# A nanobody against a pectinesterase inhibitor domain

Our target is a pectinesterase inhibitor domain-containing protein from Rosales.

Target sequence: MASFKFPKHTLLNFLLLLFALSQSFYQLSRLVAADNKLIEIVCHETDMPEVCVQCLTSDPGAETADRLGLTNIVVNCLDNHASSLESNMSNMSSVYKDRSTKKVLLGCSKRYLASKKDLLAAIVSLKSGQFDDAETLVTTTLDRHMSCLKRIKMHKEVKISSKLAYKMKIFEDLCQIADRIIERL

Starting nanobody, numbered sequentially along the chain: QVQLQESGGGLVQAGGSLRLSCAASGRTSILNVMGWFRQAPGKEREFVTAINLRSGSTNYADSVKGRFTISRDNAKNTAYLQMNSLKPEDTAVYYCAGRKLADLSSLEFFRYWGQGTQVTVSS

Computed backbone of the complex, before any changes:
């Protein structure tokens, strides 16, 4: 009959591992609680706290991020929305036969594509501590969005669905949110 | 982040002139547009004029075209409003405003505001 022995140091090592794991969980819990409070603080500093919270809480990394990390998450929300708006404008342009209407919508698509390039550059600028450059790239993004809105409003044949109008409003709000957060870095 | 301070308001007779100044301080490198709004008693605040600080391009409300001139001195971070041929209906509190958005055709997104200066035009 085989005798099974537990070495004495195995029990000690197991207890040390349990202690180390509990310390790691305790530290993680403190970081998560602090980041939930930070999300509320940062979003309350904006004029659109609900849109801010919806963006930040959609990324599980937000609960452990500092202010710079939260800023990166907002810029990523902007990039995702810019992709959606670029595609929506391009798809709409293929539905219209009128060349003037197609030109307006393709112009909007190009503006959102250019904004995606600037938003990627803004992430790079944030990582290098170039906050003024990042803020400029975000305000340029807002400028392009407003130019698209004006061209559509001036071109009354273009019909914007309520779903697309909502996406455009959220993008506009996120530009302002990003600007306010970067301003305080 | 940016502070705006108006000066130059006062009492003037109809047909007269005033020059308003708006000095910007703080993080002024973020400003692309400075402008002026006004609010008469019991009325909504209305746009008067704005200037793109980079290009020098301007926009004027129809009610002030030909009478008012906006300019800037970027070395002093100051915008000026020269008001000529003043009328009693120009009586209002004049607010300096600033924003980051460069497009002059939008009246939105003026984030920075002065305290206002009273302009009174007597008949």
């Amino acid at each position: 009959m085989a005798s099974f022995k537990f070495p004495k140091h195995t029990l000690l090592n197991f207890l040390l591992l349990l202690f180390a794991l509990s310390q790691s969980f305790y530290q993680l819990s403190r970081l998560v609680a602090a980041d939930n409070k930070l999300i509320e603080i940062v979003c309350h500093e904006t004029d659109m706290p609900e849109v801010c919270v919806q963006c930040l809480t959609s990324d599980p990394g937000a609960e452990t991020a500092d202010r710079l990390g939260l800023t990166n998450i907002v810029v990523n929300c902007l990039d995702n929305h810019a992709s959606s708006l670029e595609s929506n404008m391009s798809n709409m342009s293929s539905v219209y036969k009128d060349r003037s209407t197609k030109k307006v919508l393709l112009g909007c698509s190009k503006r959102y594509l250019a904004s995606k390039k600037d938003l990627l550059a803004a992430i790079v600028s944030l990582k290098s501590g170039q906050f003024d450059d990042a803020e400029t790239l975000v305000t340029t993004t807002l400028d392009r969005h407003m130019s698209c809105l004006k061209r559509i409003k001036m071109h009354k044949e273009v019909k914007i669905s309520s779903k697309l109008a909502y996406k455009m409003k959220i993008f506009e709000d996120l530009c302002q949110i990003a600007d306010r957060i970067i301003e305080r870095l | 982040q940016v502070q705006l301070q108006e000066s130059g308001g006062g009492l003037v007779q109809a047909g007269g002139s005033l020059r308003l100044s708006c000095a910007a301080s703080g993080r002024t490198s973020i400003l692309n547009v400075m402008g002026w709004f006004r609010q008469a008693p019991g009325k909504e605040r209305e746009f008067v004029t704005a200037i793109n600080l980079r290009s020098g391009s301007t926009n004027y409300a129809d009610s002030v075209k030909g009478r008012f001139t906006i300019s800037r001195d970027n070395a002093k971070n100051t915008a000026y409003l020269q008001m000529n041929s003043l009328k009693p209906e120009d009586t209002a509190v004049y607010y300096c405003a600033g924003r980051k958005l460069a497009d002059l055709s939008s009246l939105e997104f003026f984030r920075y505001w002065g305290q206002g200066t009273q302009v009174t035009v007597s008949s």

Every structure and binding effect here is computed, and none is measured.

## CDR1 and the far end of CDR3

We begin with Ser29→Arg in the binder's CDR1, where serine makes no lasting contact. This mutation presumably makes the binder superior to the starting design, and it becomes the current lead. The arginine lies against the target's Asp132 and forms a salt bridge, a likely source of the gain, although binder Asp103 loses a backbone hydrogen bond to target Asp143.

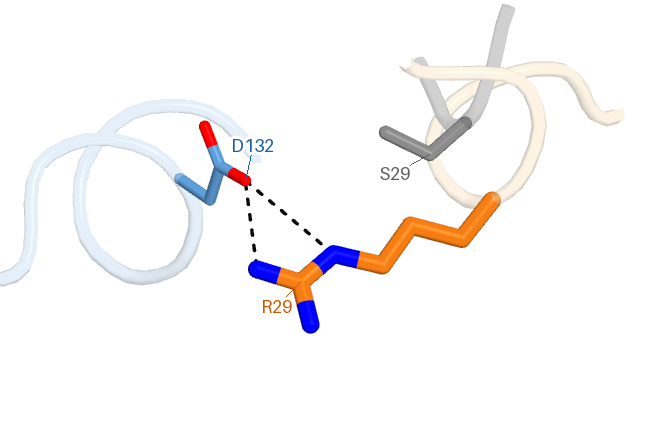
Ser29→Arg beside target Asp132, with the old side chain gray, the new one orange and target residues blue. Throughout, dashed lines are the polar contacts of just the one model drawn; the text goes by what most predictions agree on, which may be fewer bonds.

Arg111→His, in CDR3, replaces a residue that pairs with the target's Asp179 and Glu183 but also presses against the like-charged Arg180. If we introduce it, we see steady predicted binding, so the lead stays. Histidine finds no stable partner; perhaps the lost attraction and the relieved repulsion cancel.

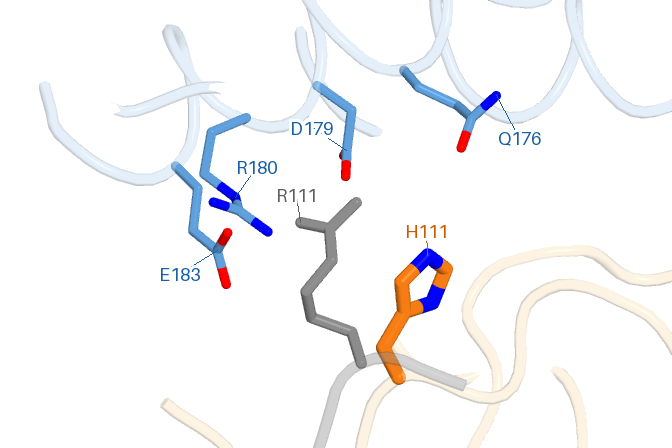
Arg111→His with target Gln176, Asp179, Arg180 and Glu183.

Phe109→Leu changes a CDR3 ring resting on the target's Leu142, Met146 and Gln176. Should the binder carry it, its predicted affinity holds steady, and we keep phenylalanine. Leucine misses Met146 but still reaches Leu142 and Gln176, suggesting that aromaticity is dispensable here.

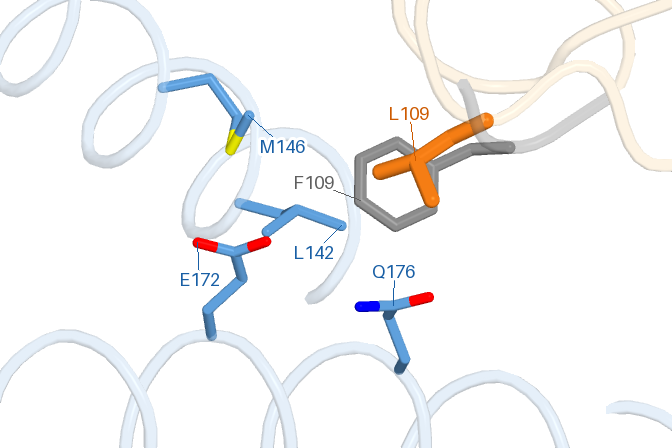
Phe109→Leu with target Leu142, Met146, Glu172 and Gln176.

Arg29→Ile exchanges the salt bridge to target Asp132 for a branched hydrocarbon. Within the binder, this change decreases predicted affinity, and arginine stays. The candidate has no reliable modelled placement, but the result fits the idea that this acidic patch rewards charge over nonpolar bulk.

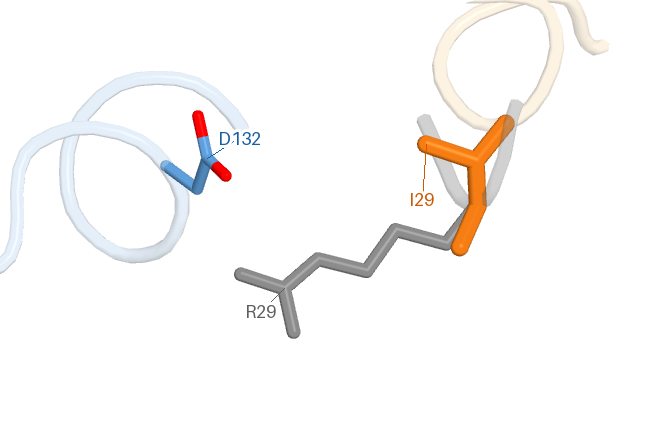
Arg29→Ile beside target Asp132.

## CDR3 against the target's helices

Ser106→Leu enlarges a CDR3 residue that only grazes the target's Met146. Computed against the current lead, the outcome is positive for binding, and we carry it forward. Leucine settles onto Met146, probably burying more nonpolar surface, and the backbone hydrogen bond from binder Asp103 to target Asp143 returns.

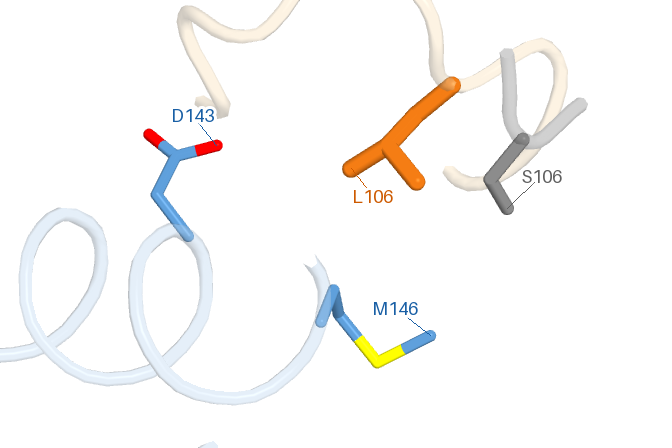
Ser106→Leu with target Asp143 and Met146.

Phe109→Ala trims the ring, which now rests on target Met146 and Gln176, to a methyl group. This presumably makes the binder far inferior to the current lead, and we set it aside. No dependable pose emerges. Since leucine serves here, the position seems to need hydrophobic volume that alanine cannot supply.

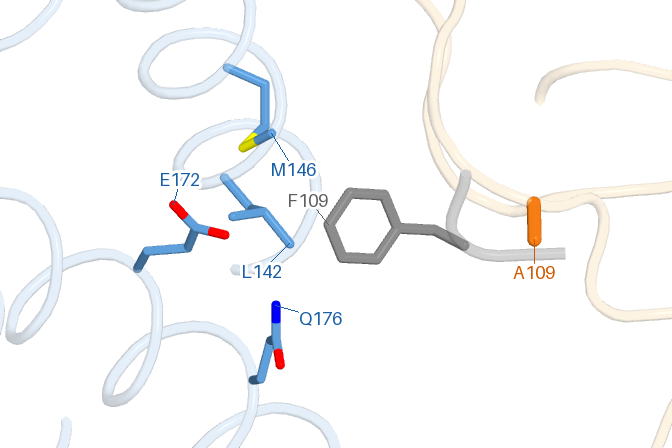
Phe109→Ala with target Leu142, Met146, Glu172 and Gln176.

Tyr112→Trp alters a CDR3 residue that hydrogen-bonds to the target's Glu183. With this mutation we see essentially unchanged predicted binding, so tyrosine remains. Tryptophan only brushes Glu183, while binder Ser105 gains a backbone hydrogen bond to target Lys150. The tyrosine's bond may be minor, or its loss may be offset.

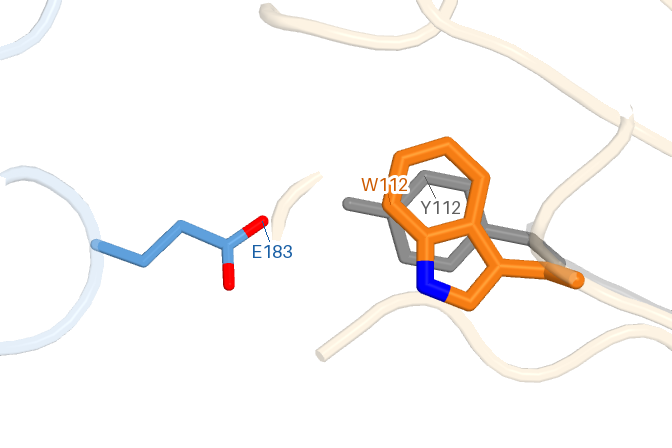
Tyr112→Trp beside target Glu183.

Leu101→Arg puts a charge where CDR3 nestles against the target's Thr139, Leu142 and Asp143. Should the binder carry it, its expected affinity falls sharply, so we keep leucine. The complex cannot be modelled with confidence. Despite the nearby aspartate, a long, charged side chain probably suits this partly nonpolar spot poorly.

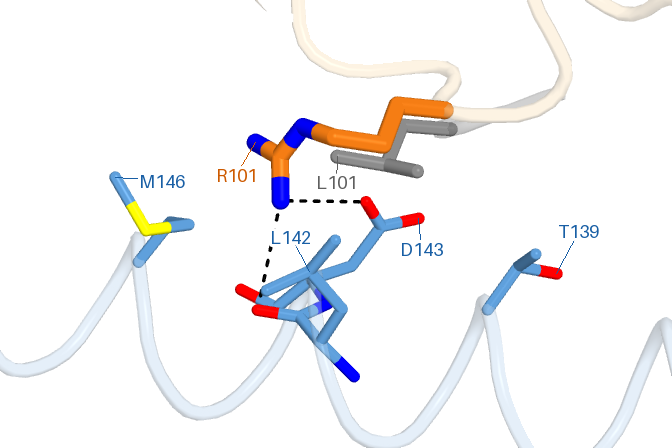
Leu101→Arg with target Thr139, Leu142, Asp143 and Met146.

Leu101→Asn offers those same target residues a polar group close to leucine in size. This change decreases predicted affinity, and the lead stands. The binder shifts, and asparagine hydrogen-bonds to target Thr140 and Asp143. Other contacts appear too, but binder Ala102 and Asp103 lose their backbone bonds to Asp143. The new contacts apparently cannot repay those losses and the missing packing on Leu142.

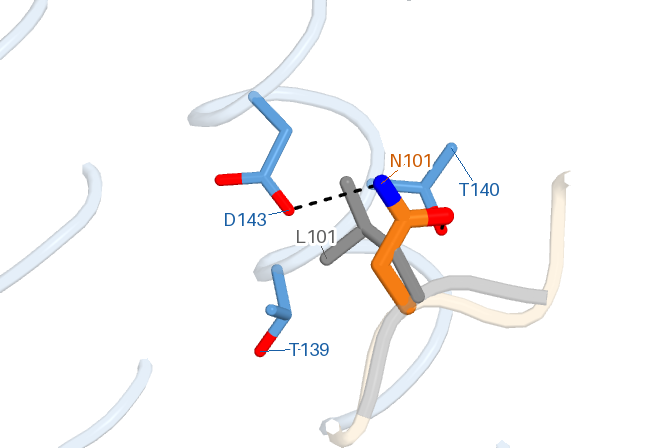
Leu101→Asn, the old binder laid onto the new pose, with target Thr139, Thr140 and Asp143.

Leu106→Met swaps the side chain lying on target Met146 for a longer, unbranched one. The computed outcome is negative for binding, so leucine stays. Methionine lies on Met146 too, so contacts alone do not explain the drop; its flexibility may cost more to immobilize.

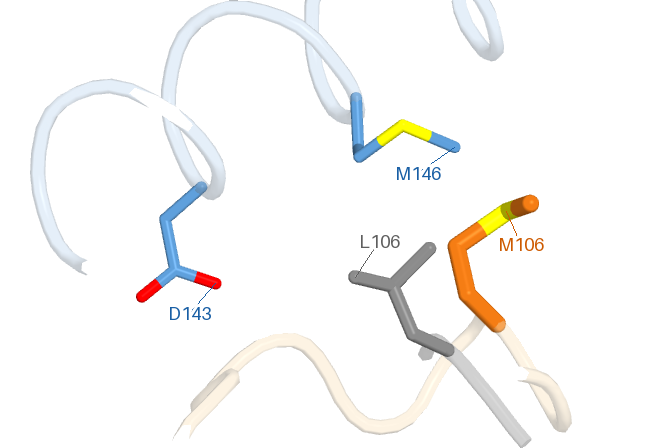
Leu106→Met with target Asp143 and Met146.

## Around the charged ends of CDR3

Arg111→Glu reverses the charge of a residue that now hydrogen-bonds to target Gln176 and sits near Arg180. This presumably makes the binder superior to the current lead, and we adopt it. Glutamate forms a salt bridge with Arg180, which may help, but it also lies near the target's acidic Asp179 and Glu183, so the electrostatics are mixed.

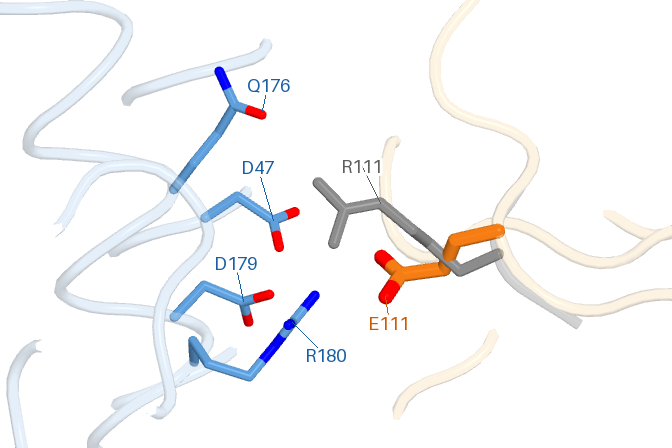
Arg111→Glu with target Asp47, Gln176, Asp179 and Arg180.

Arg99→Lys changes a CDR3 residue with no consistent target contact. If we introduce it, we see tighter predicted binding, and this candidate becomes the current lead. Lysine makes no steady contact either. Elsewhere, salt bridges appear between binder Arg29 and target Asp133, and between binder Asp103 and target Lys150, so the effect may be indirect, through loop shape.

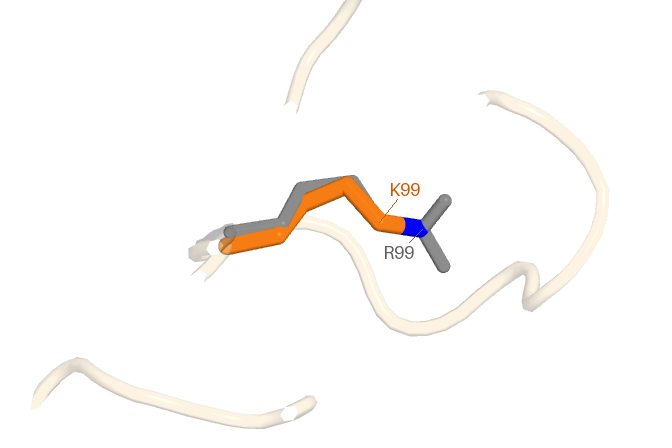
Arg99→Lys, with no target residue close enough to draw.

Val33→Thr adds a hydroxyl at a CDR1 position that does not engage the target. Should the binder carry it, its predicted affinity holds level, and valine remains. Threonine is similarly shaped and equally unengaged, which likely explains the indifference.

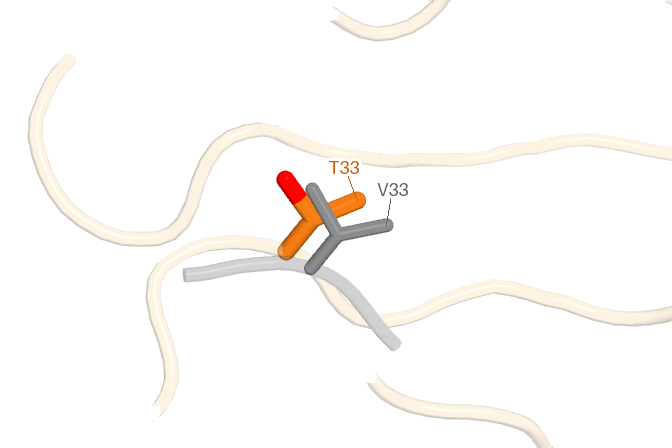
Val33→Thr, with no target residue close enough to draw.

Glu111→Lys restores a positive charge where glutamate sits near target Asp179 and Glu183. This change does not appreciably alter predicted affinity, so we keep glutamate. Lysine pairs with Glu183 but approaches Arg180. Either charge meets both attraction and repulsion here, so charge alone cannot explain glutamate's earlier advantage over arginine.

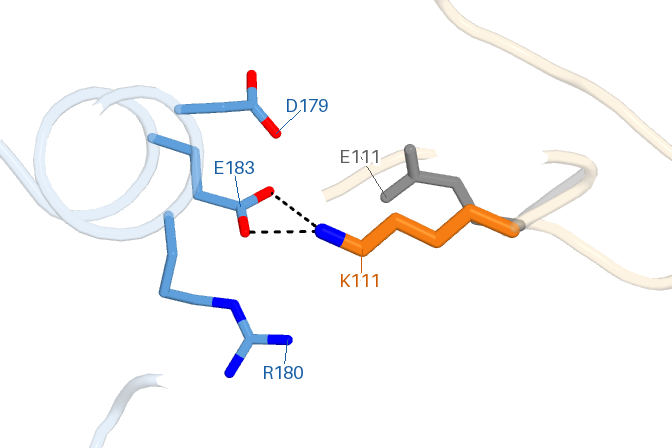
Glu111→Lys with target Asp179, Arg180 and Glu183.

Lys100→Arg keeps the charge of a CDR3 residue that leans on target Thr139 and forms salt bridges with Glu135, Asp179 and Glu183. Against the current lead, the computed outcome is strongly negative for binding, and lysine stays. No trustworthy pose results. Plausibly, this acidic cluster accommodates lysine's compact ammonium tip but not arginine's broad, flat guanidinium.

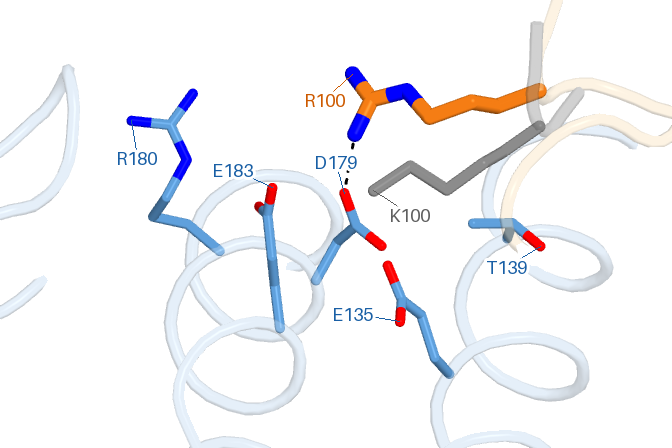
Lys100→Arg with target Glu135, Thr139, Asp179, Arg180 and Glu183.

Leu101→Ile moves the branch in the side chain touching target Thr139, Leu142 and Asp143. This presumably leaves the binder on par with the current lead, which we retain. Isoleucine keeps the same partners. Alongside arginine and asparagine, it suggests that being nonpolar at about this size matters more than exact shape.

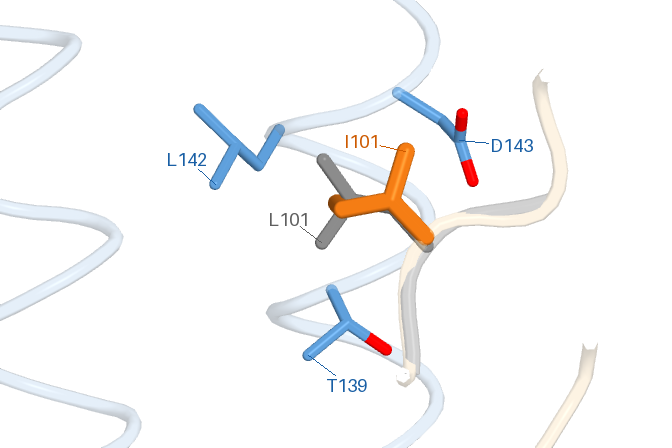
Leu101→Ile with target Thr139, Leu142 and Asp143.

## CDR1 and CDR2

Asn32→Arg/Arg54→Ser/Ser57→Ile combines a CDR1 mutation with two in CDR2, all at positions lacking steady target contact. If we introduce them, we see tighter predicted binding, and we carry all three forward. Arg32 hydrogen-bonds to target Thr140, and binder Lys100 gains a backbone hydrogen bond to target Thr139, while Ser54 and Ile57 remain unengaged. The new bonds may contribute, but because the mutations arrive together, we cannot credit any one.

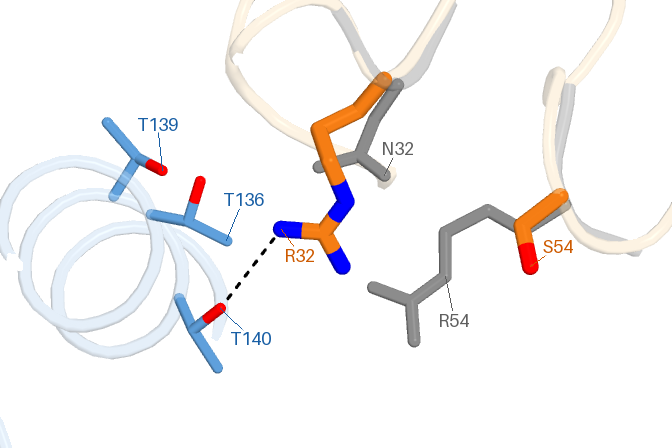
Asn32→Arg/Arg54→Ser with target Thr136, Thr139 and Thr140.

## The interface as a whole

That candidate is our best overall, carrying Ser29→Arg/Asn32→Arg/Arg54→Ser/Ser57→Ile/Arg99→Lys/Ser106→Leu/Arg111→Glu. Its interface is modelled confidently, and it is predicted to bind far better than the starting design.

Final sequence: QVQLQESGGGLVQAGGSLRLSCAASGRTRILRVMGWFRQAPGKEREFVTAINLSSGITNYADSVKGRFTISRDNAKNTAYLQMNSLKPEDTAVYYCAGKKLADLSLLEFFEYWGQGTQVTVSS

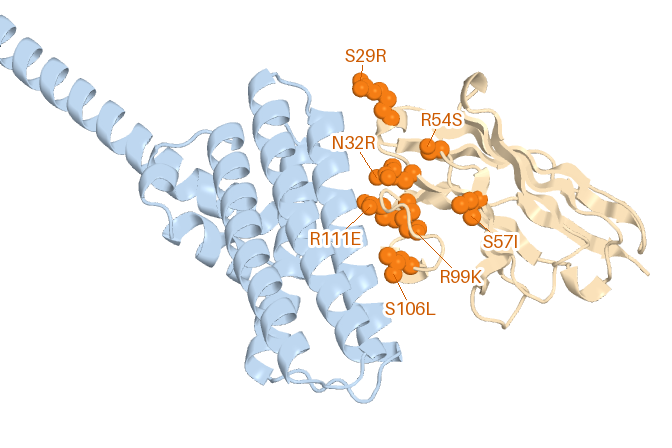
The final complex, target pale blue and binder pale orange, with side chains that differ from the start as orange spheres.

So what does this target want? The predictions favor a hydrophobic CDR3 core against the helical face bearing its Thr139, Leu142 and Met146: leucine or isoleucine at binder position 101, leucine at 106, and phenylalanine or leucine at 109. The backbone of binder residues 102 and 103 hydrogen-bonds to target Asp143 alongside.

Around that core, they favor complementary charges. Binder Lys100 meets the target's Glu135, Asp179 and Glu183, and binder Arg27 and Arg29 face the acidic stretch of Asp132, Asp133 and Glu135. They also favor lysine at 99, apparently indirectly, and the Arg32, Ser54 and Ile57 combination. Position 111 accepts glutamate or lysine, while 33 and 112 tolerate the conservative swaps tried.

The predictions argue most strongly against arginine at 100 or 101 and alanine at 109, and also against asparagine at 101, methionine at 106 and isoleucine in place of Arg29.